# Tuning a nanobody against histidine triad protein D

The target is histidine triad protein D from Streptococcus pneumoniae, possibly a single domain of it.

Target sequence: MINAKIAEAEALLEKVTDSSIRQNAMETLTGLKSSLLLGTKDNNTISAEVDSLLALLKKSQPAPIQ

Starting nanobody: QVQLQESGGGLVQPGGSLRLSCAASGSSFSINLMGWYRQAPGKQREPVAISSFGGRADYAEPVKGRFTISRDNAQNKVYLQMNSLKPEDTAVYYCWLENIFNGRESWGQGTQVTVSS

This is the structural model for those sequences.
């Protein structure tokens, strides 16, 4: 579900500390939300782009201390 | 809590122009999607124009090329320049914003735009 994936991306984005990655992710995410709201891009394409963004954000999280 | 106040609506002839303004208070402007929705009599509220982070602007197909959204982050304002207005643009126009991190929405009270000869 695209909305659930977007909510996950929003939560992960908040935790990203690298300023360049955070800014690029904010631009990507807000653009995808806008396209979804206005119906200007195919939903399957949006879902695939959100999946790519999620993968990037998961790799960009602060490492846990072990 | 974000509060939104619209202005600039009115009556105009077809082919005319109006500029809507929306002032936002109580929130940082840079972390929000901001935009305009409209609701014509008997229809569902629909998105018209959205200003995204980084200055990106997107438009619903019926208004593309005629409407321009802009924002002033320093003053927490968003604008909608509406040119080449048509009777089908008649609606109540609502300012809207959404926080990028939690999806929380805020809405203005609306301003009437009437396009009639």
């Amino acid at each position: 579900m695209i909305n659930a994936k977007i909510a996950e991306a929003e939560a992960l984005l908040e935790k990203v500390t690298d300023s360049s990655i955070r800014q690029n992710a904010m631009e990507t995410l807000t653009g995808l939300k806008s396209s979804l709201l206005l119906g200007t891009k195919d939903n399957n394409t949006i879902s695939a782009e959100v999946d790519s963004l999620l993968a990037l954000l998961k790799k960009s999280q602060p490492a846990p201390i072990q | 809590q974000v509060q939104l106040q619209e202005s600039g609506g009115g009556l105009v002839q077809p082919g005319g122009s109006l500029r809507l303004s929306c002032a936002a208070s109580g929130s940082s402007f840079s972390i929000n999607l901001m935009g305009w929705y409209r609701q014509a009599p008997g229809k569902q509220r629909e998105p018209v124009a959205i200003s995204s982070f980084g200055g990106r602007a997107d438009y619903a197909e019926p208004v593309k090329g005629r409407f321009t959204i802009s924002r002033d982050n320093a003053q927490n304002k968003v604008y909608l320049q509406m040119n080449s207005l048509k009777p089908e643009d008649t609606a109540v126009y609502y300012c809207w914003l959404e926080n990028i991190f939690n999806g929380r929405e805020s809405w203005g009270q609306g301003t009437q735009v009437t396009v009639s000869s």

Numbering is sequential along each chain, not by an antibody scheme. Target residues are labelled as such; all others are the nanobody's. Structures and binding effects are model predictions, and experiments might disagree.

The starting design lies against a helical surface. In CDR2, Phe53 covers target Gln23, Met26, Glu27 and Thr30, while Ile50 meets target Ser34, Leu37 and Leu38. In CDR3, Phe101 rests against target Leu13, Glu14 and Arg22, and Glu98 pairs with target Lys33.

Each trial modifies the reference, the best design so far. Substitutions carry forward only when their trial comes out ahead.

## Trial 1: Ile50Val, Glu98Ile, Gly103Pro

This combination comes out far behind in the prediction. The model cannot place the nanobody reliably, so the new contacts are unknown. Valine shortens a side chain touching target Leu37 and Leu38, isoleucine cannot pair with target Lys33, and proline restricts CDR3's backbone. Any of these could matter.

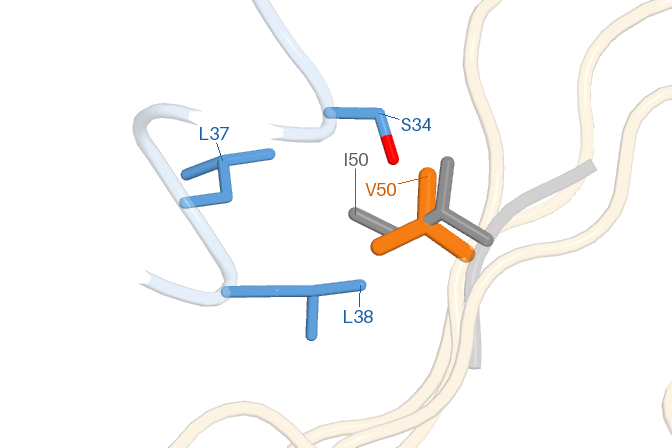
Ile50Val beside target Ser34, Leu37 and Leu38, with the old side chain gray, the new one orange and target residues blue. Each close-up shows one of several predicted models, with close polar atoms joined by dashes; only those that persist from model to model count as bonds in the text.

## Trial 2: Ser52Thr, Glu98Asp

These substitutions are expected to enhance affinity, giving a new reference. Thr52 still touches target Thr30. Asp98 keeps the salt bridge to target Lys33 and remains near the like-charged target Glu10. Phe101 gains contact with target Met26, but such similar contacts leave the improvement largely unexplained.

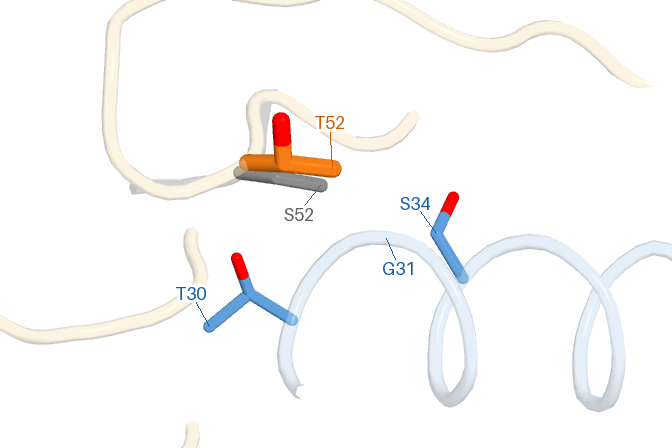
Ser52Thr with target Thr30, Gly31 and Ser34.

## Trial 3: Leu33Ile, Arg56Lys, Ile100Thr, Phe101Tyr

The variant comes out behind in the prediction. Ile33 and Thr100 preserve their predecessors' contacts, but Lys56 loses arginine's hydrogen bond to the backbone of target Gly31. Tyr101 leaves target Leu13 and Arg22, and Phe53 loses much of its packing. Even conservative changes seem able to loosen the fit.

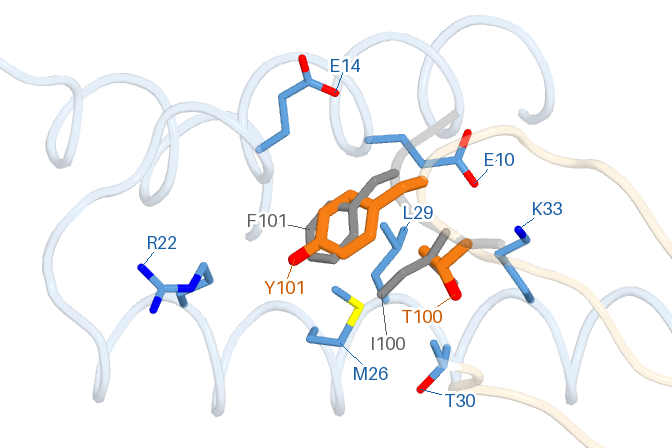
Ile100Thr and Phe101Tyr with target Glu14, Arg22, Met26, Thr30 and neighbours.

## Trial 4: Thr52Tyr, Asp58Gln

A large reduction in affinity is expected, and no dependable binding arrangement emerges. Tyrosine may be too bulky where Thr52 sits against target Thr30, or the longer glutamine may miss Asp58's hydrogen bond to target Ser34.

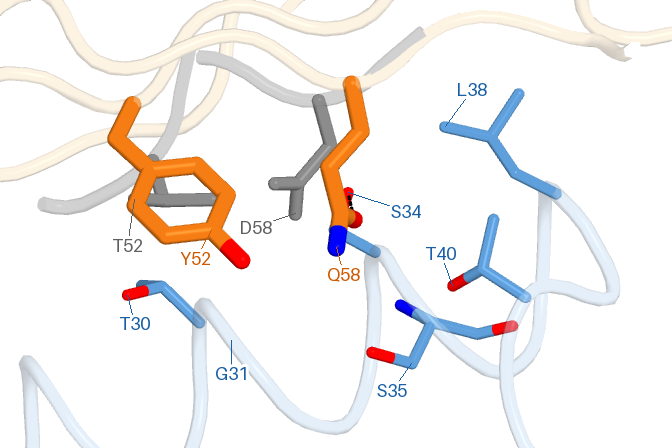
Thr52Tyr and Asp58Gln with target Thr30, Ser34, Ser35 and neighbours.

## Trial 5: Phe53Ala, Asp98Leu

The prediction puts this pair behind the reference. Ala53 only grazes target Glu27 where the ring covered a broad patch, and Leu98 cannot form the salt bridge to target Lys33. New hydrogen bonds from Thr52 and Gly54 to target Glu27 apparently fail to compensate.

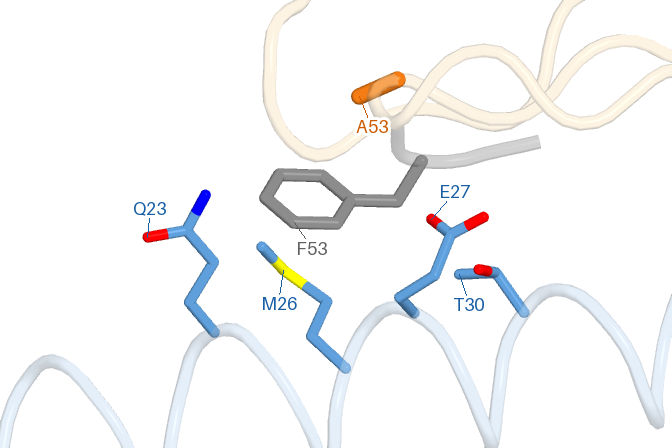
Phe53Ala with target Gln23, Met26, Glu27 and Thr30.

## Trial 6: Asp98Leu, Ile100Val

Together these are expected to reduce affinity sharply. Leu98 again offers target Lys33 no polar partner. Val100 still touches target Met26 and Thr30, yet the unchanged Phe53 loses target Gln23, Met26 and Glu27, suggesting that CDR3 changes can shift CDR2.

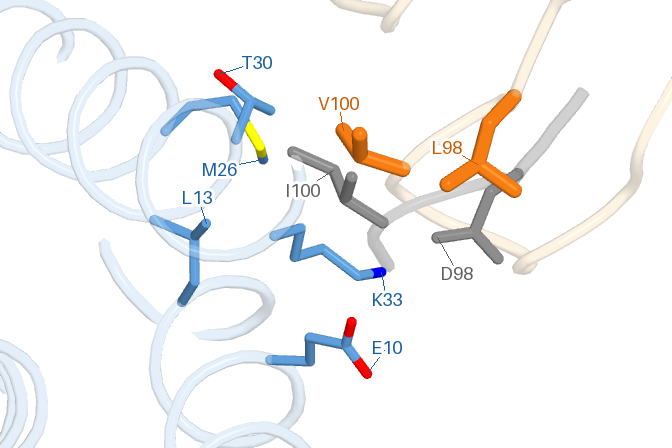
Asp98Leu and Ile100Val with target Glu10, Met26, Thr30 and Lys33.

## Trial 7: Phe53Tyr, Ile100Arg, Phe101Asp

This set falls behind in the prediction. Tyr53 retains most of the ring's packing. Arg100, however, abandons target Met26 and Thr30 and approaches the like-charged target Arg22, while Asp101 makes no lasting contact. Charged side chains seem poorly suited to this partly hydrophobic patch.

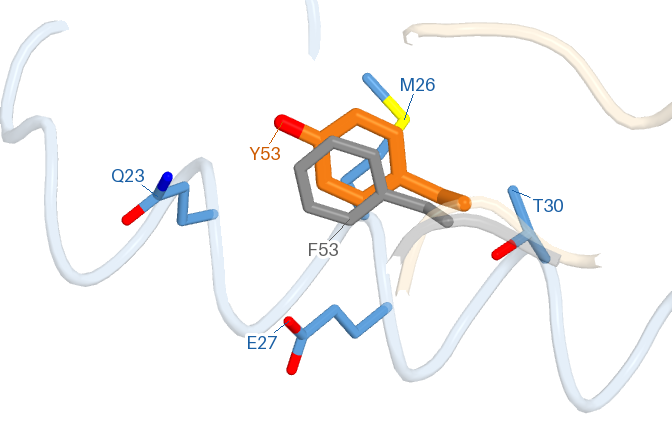
Phe53Tyr with target Gln23, Met26, Glu27 and Thr30.

## Trial 8: Asp98Glu, Ile100Ala

Affinity is expected to drop. Glu98 keeps the salt bridge to target Lys33, whereas Ala100 merely brushes target Glu10 and Met26 and loses target Thr30. Lost hydrophobic packing is a plausible cause, although the return to glutamate may contribute.

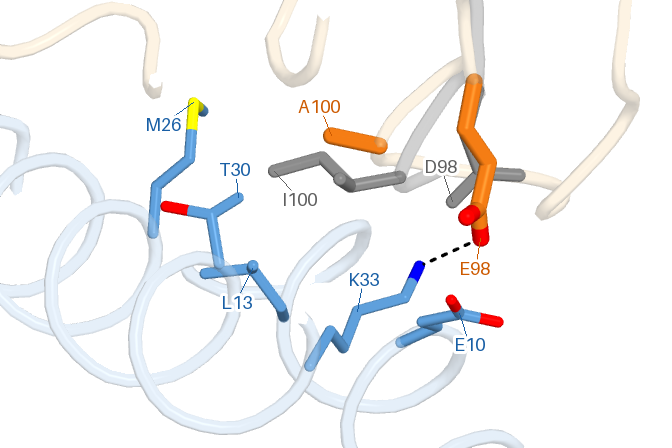
Asp98Glu and Ile100Ala with target Glu10, Met26, Thr30 and Lys33.

## Trial 9: Asp58Ser, Ile100Ser, Phe101Ala

These substitutions come out far behind in the prediction, with the nanobody's position uncertain. They remove much of the nonpolar surface facing target Leu13 and Met26, and shorten the side chain bonded to target Ser34. Too little may remain to anchor the loops.

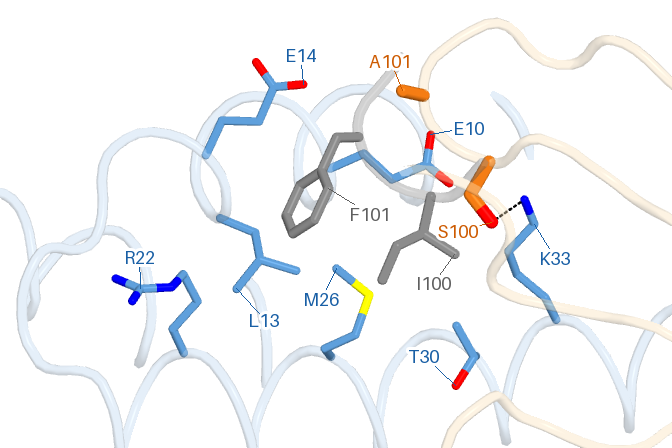
Ile100Ser and Phe101Ala with target Leu13, Arg22, Met26, Thr30 and neighbours.

## Trial 10: Ile31Glu, Gly103Asn

The pair comes out ahead in the prediction and becomes the reference. In CDR1, Glu31 keeps isoleucine's contact with target Met26 and adds a salt bridge to target Arg22, as glutamate's nonpolar stem and charged tip allow. Asn103 only skims target Glu10 and Lys33, while Thr52 and Gly54 gain hydrogen bonds to target Glu27. The added polar pairing probably helps.

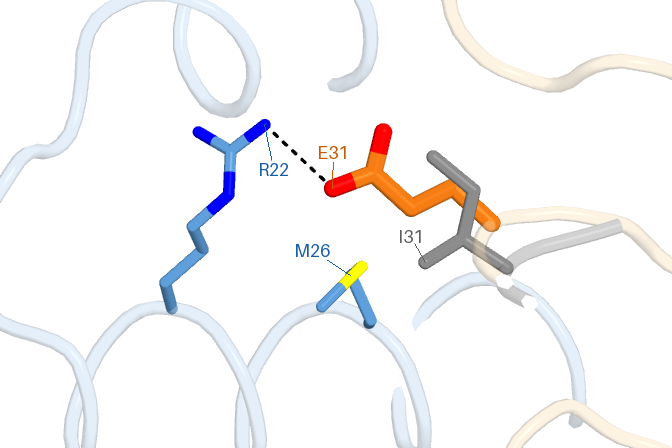
Ile31Glu with target Arg22 and Met26.

## Trial 11: Phe53Ile, Gly54Tyr, Asn103Tyr

These changes are expected to reduce affinity. Both tyrosines find partners: Tyr54 lies against target Met26 and Glu27, and Tyr103 meets target Glu10 and bonds to the backbone of target Ala11. But Ile53 disengages, and hydrogen bonds from positions 52, 54 and 56 disappear, which may outweigh the added packing.

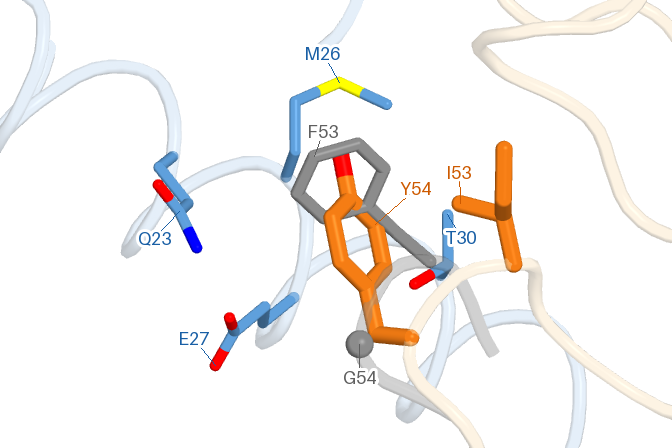
Phe53Ile and Gly54Tyr with target Gln23, Met26, Glu27 and Thr30.

## Trial 12: Leu33Val, Phe101Leu

The prediction leaves this variant far behind, without a trustworthy placement. Both side chains remain hydrophobic but shrink. Leu33 touches only target Thr30 in the reference, whereas Phe101 spans target Leu13, Glu14, Arg22 and Met26, making the lost ring the likelier, though unproven, cause.

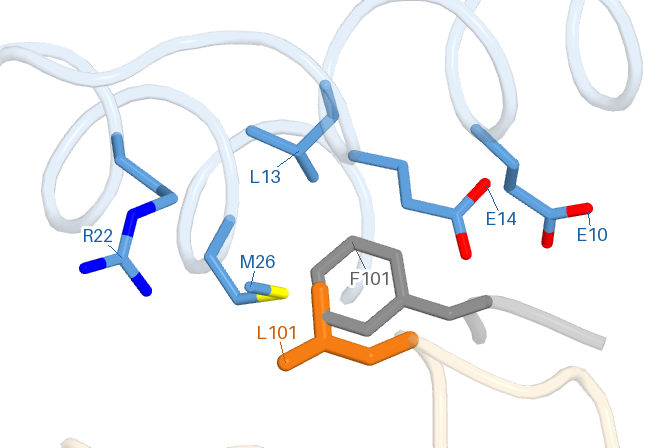
Phe101Leu with target Leu13, Glu14, Arg22 and Met26.

## Trial 13: Phe53Thr, Ala57Gly, Asp58Asn

Enhanced affinity is expected, and this becomes the reference. Thr53 gives up the ring's broad coverage but keeps its packing and backbone hydrogen bond with target Thr30. Asn58 retains the bond to target Ser34, adds one to target Ser35 and touches target Leu38; its amide can both donate and accept hydrogen bonds. Gly57, like alanine, stays off the target. Arg56 trades target Gly31 for a salt bridge with target Glu27. The gain may reflect CDR2 settling as a whole.

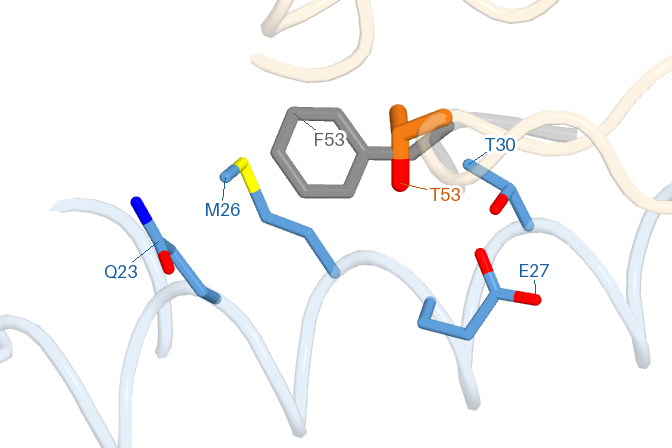
Phe53Thr with target Gln23, Met26, Glu27 and Thr30.

## Trial 14: Ile50Arg, Gly54Ser, Arg56Glu, Asn58Lys

This combination is expected to reduce affinity greatly, and the model finds no convincing arrangement. Arg50 brings charge to the site facing target Leu37 and Leu38, Glu56 could repel target Glu27, and Lys58 replaces a well-connected amide. Ser54 may also constrain the loop.

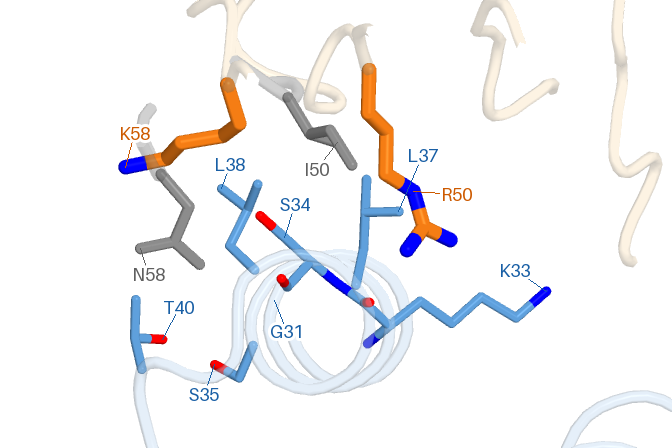
Ile50Arg and Asn58Lys with target Ser34, Ser35, Leu37, Leu38 and neighbours.

## Trial 15: Ile50Val, Arg56Ile

Here the design comes out behind in the prediction. The shorter Val50 no longer reaches target Leu37, and Ile56 cannot sustain the salt bridge to target Glu27. Thr53 gains a hydrogen bond to that glutamate, apparently too little to offset the losses.

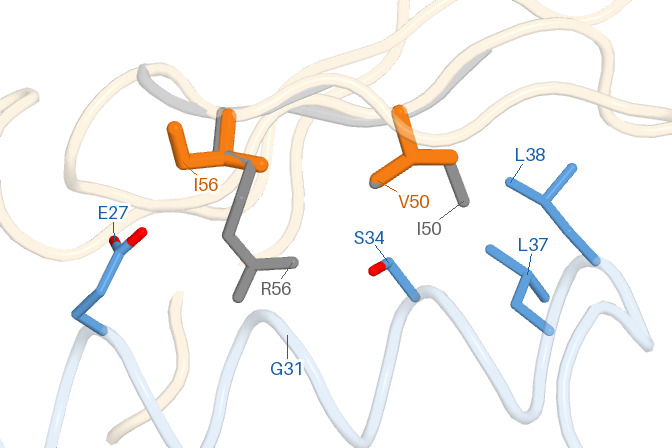
Ile50Val and Arg56Ile with target Glu27, Ser34, Leu37 and Leu38.

## Trial 16: Thr52Val, Asp98Arg, Phe101Ile

A steep fall in affinity is expected. Val52 lacks the hydroxyl that bonded to target Glu27, and Gly54 and Arg56 lose their links to it too. Arg98 forfeits the salt bridge with target Lys33, whose charge it now shares. Ile101 only brushes target Glu10, Leu13 and Glu14, so both loops appear compromised.

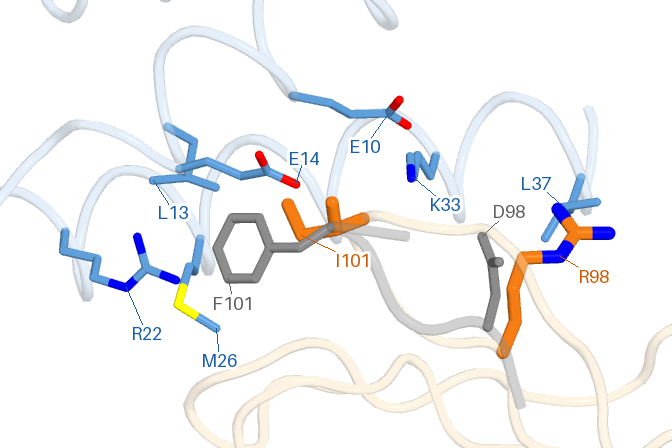
Asp98Arg and Phe101Ile with target Leu13, Glu14, Lys33, Leu37 and neighbours.

## Trial 17: Leu33Ser, Asp98Gln, Asn99Glu, Asn102Thr

This set comes out ahead in the prediction and is kept. Ser33 gives up leucine's packing against target Thr30 and Lys33, and Gln98 loses the salt bridge to that lysine, which instead gains a hydrogen bond from Asn103. Positions 99 and 102 stay off the target, and Phe101 loses target Met26. With more contact lost than gained, the interface does not readily explain the result.

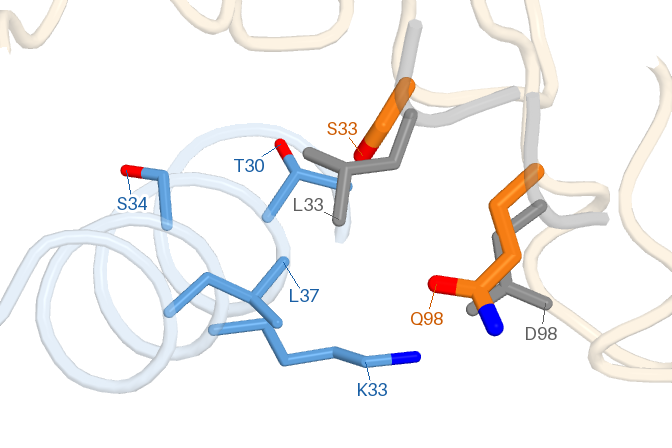
Leu33Ser and Asp98Gln with target Thr30, Lys33, Ser34 and Leu37.

## The resulting design

The best design combines trials 2, 10, 13 and 17. It comes out far ahead of the start in the prediction, with a confidently modelled interface.

Final sequence: QVQLQESGGGLVQPGGSLRLSCAASGSSFSENSMGWYRQAPGKQREPVAISTTGGRGNYAEPVKGRFTISRDNAQNKVYLQMNSLKPEDTAVYYCWLQEIFTNRESWGQGTQVTVSS

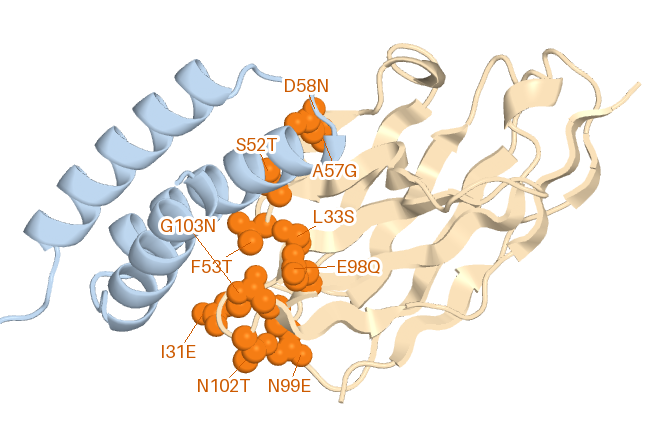
The final complex, with the target pale blue, the nanobody pale orange and side chains differing from the start as orange spheres.

## What this target wants

The predictions favor hydrophobic anchors at both ends of the site: Phe101 against target Leu13, Glu14 and Arg22, Ile100 against target Met26 and Thr30, and Ile50 against target Leu37 and Leu38. Pro47 and Trp96 also meet those two leucines but are never varied.

Around these, they favor matched polar groups. Glu31 pairs with target Arg22, while Thr52's hydroxyl, Gly54's backbone and Arg56's charge converge on target Glu27. Asn58 bonds to target Ser34, Ser35 and Thr40, and Asn103 to target Glu10 and Lys33. Thr53 shows that no ring is required there. Position 98 fares best with an acidic or neutral polar side chain, so its salt bridge appears dispensable.

The predictions disfavor shrinking or charging positions 50, 100 and 101, removing Arg56, adding bulk at 52 or 54, and making 98 hydrophobic or positive. Because every trial combines substitutions, each single-position preference remains an inference.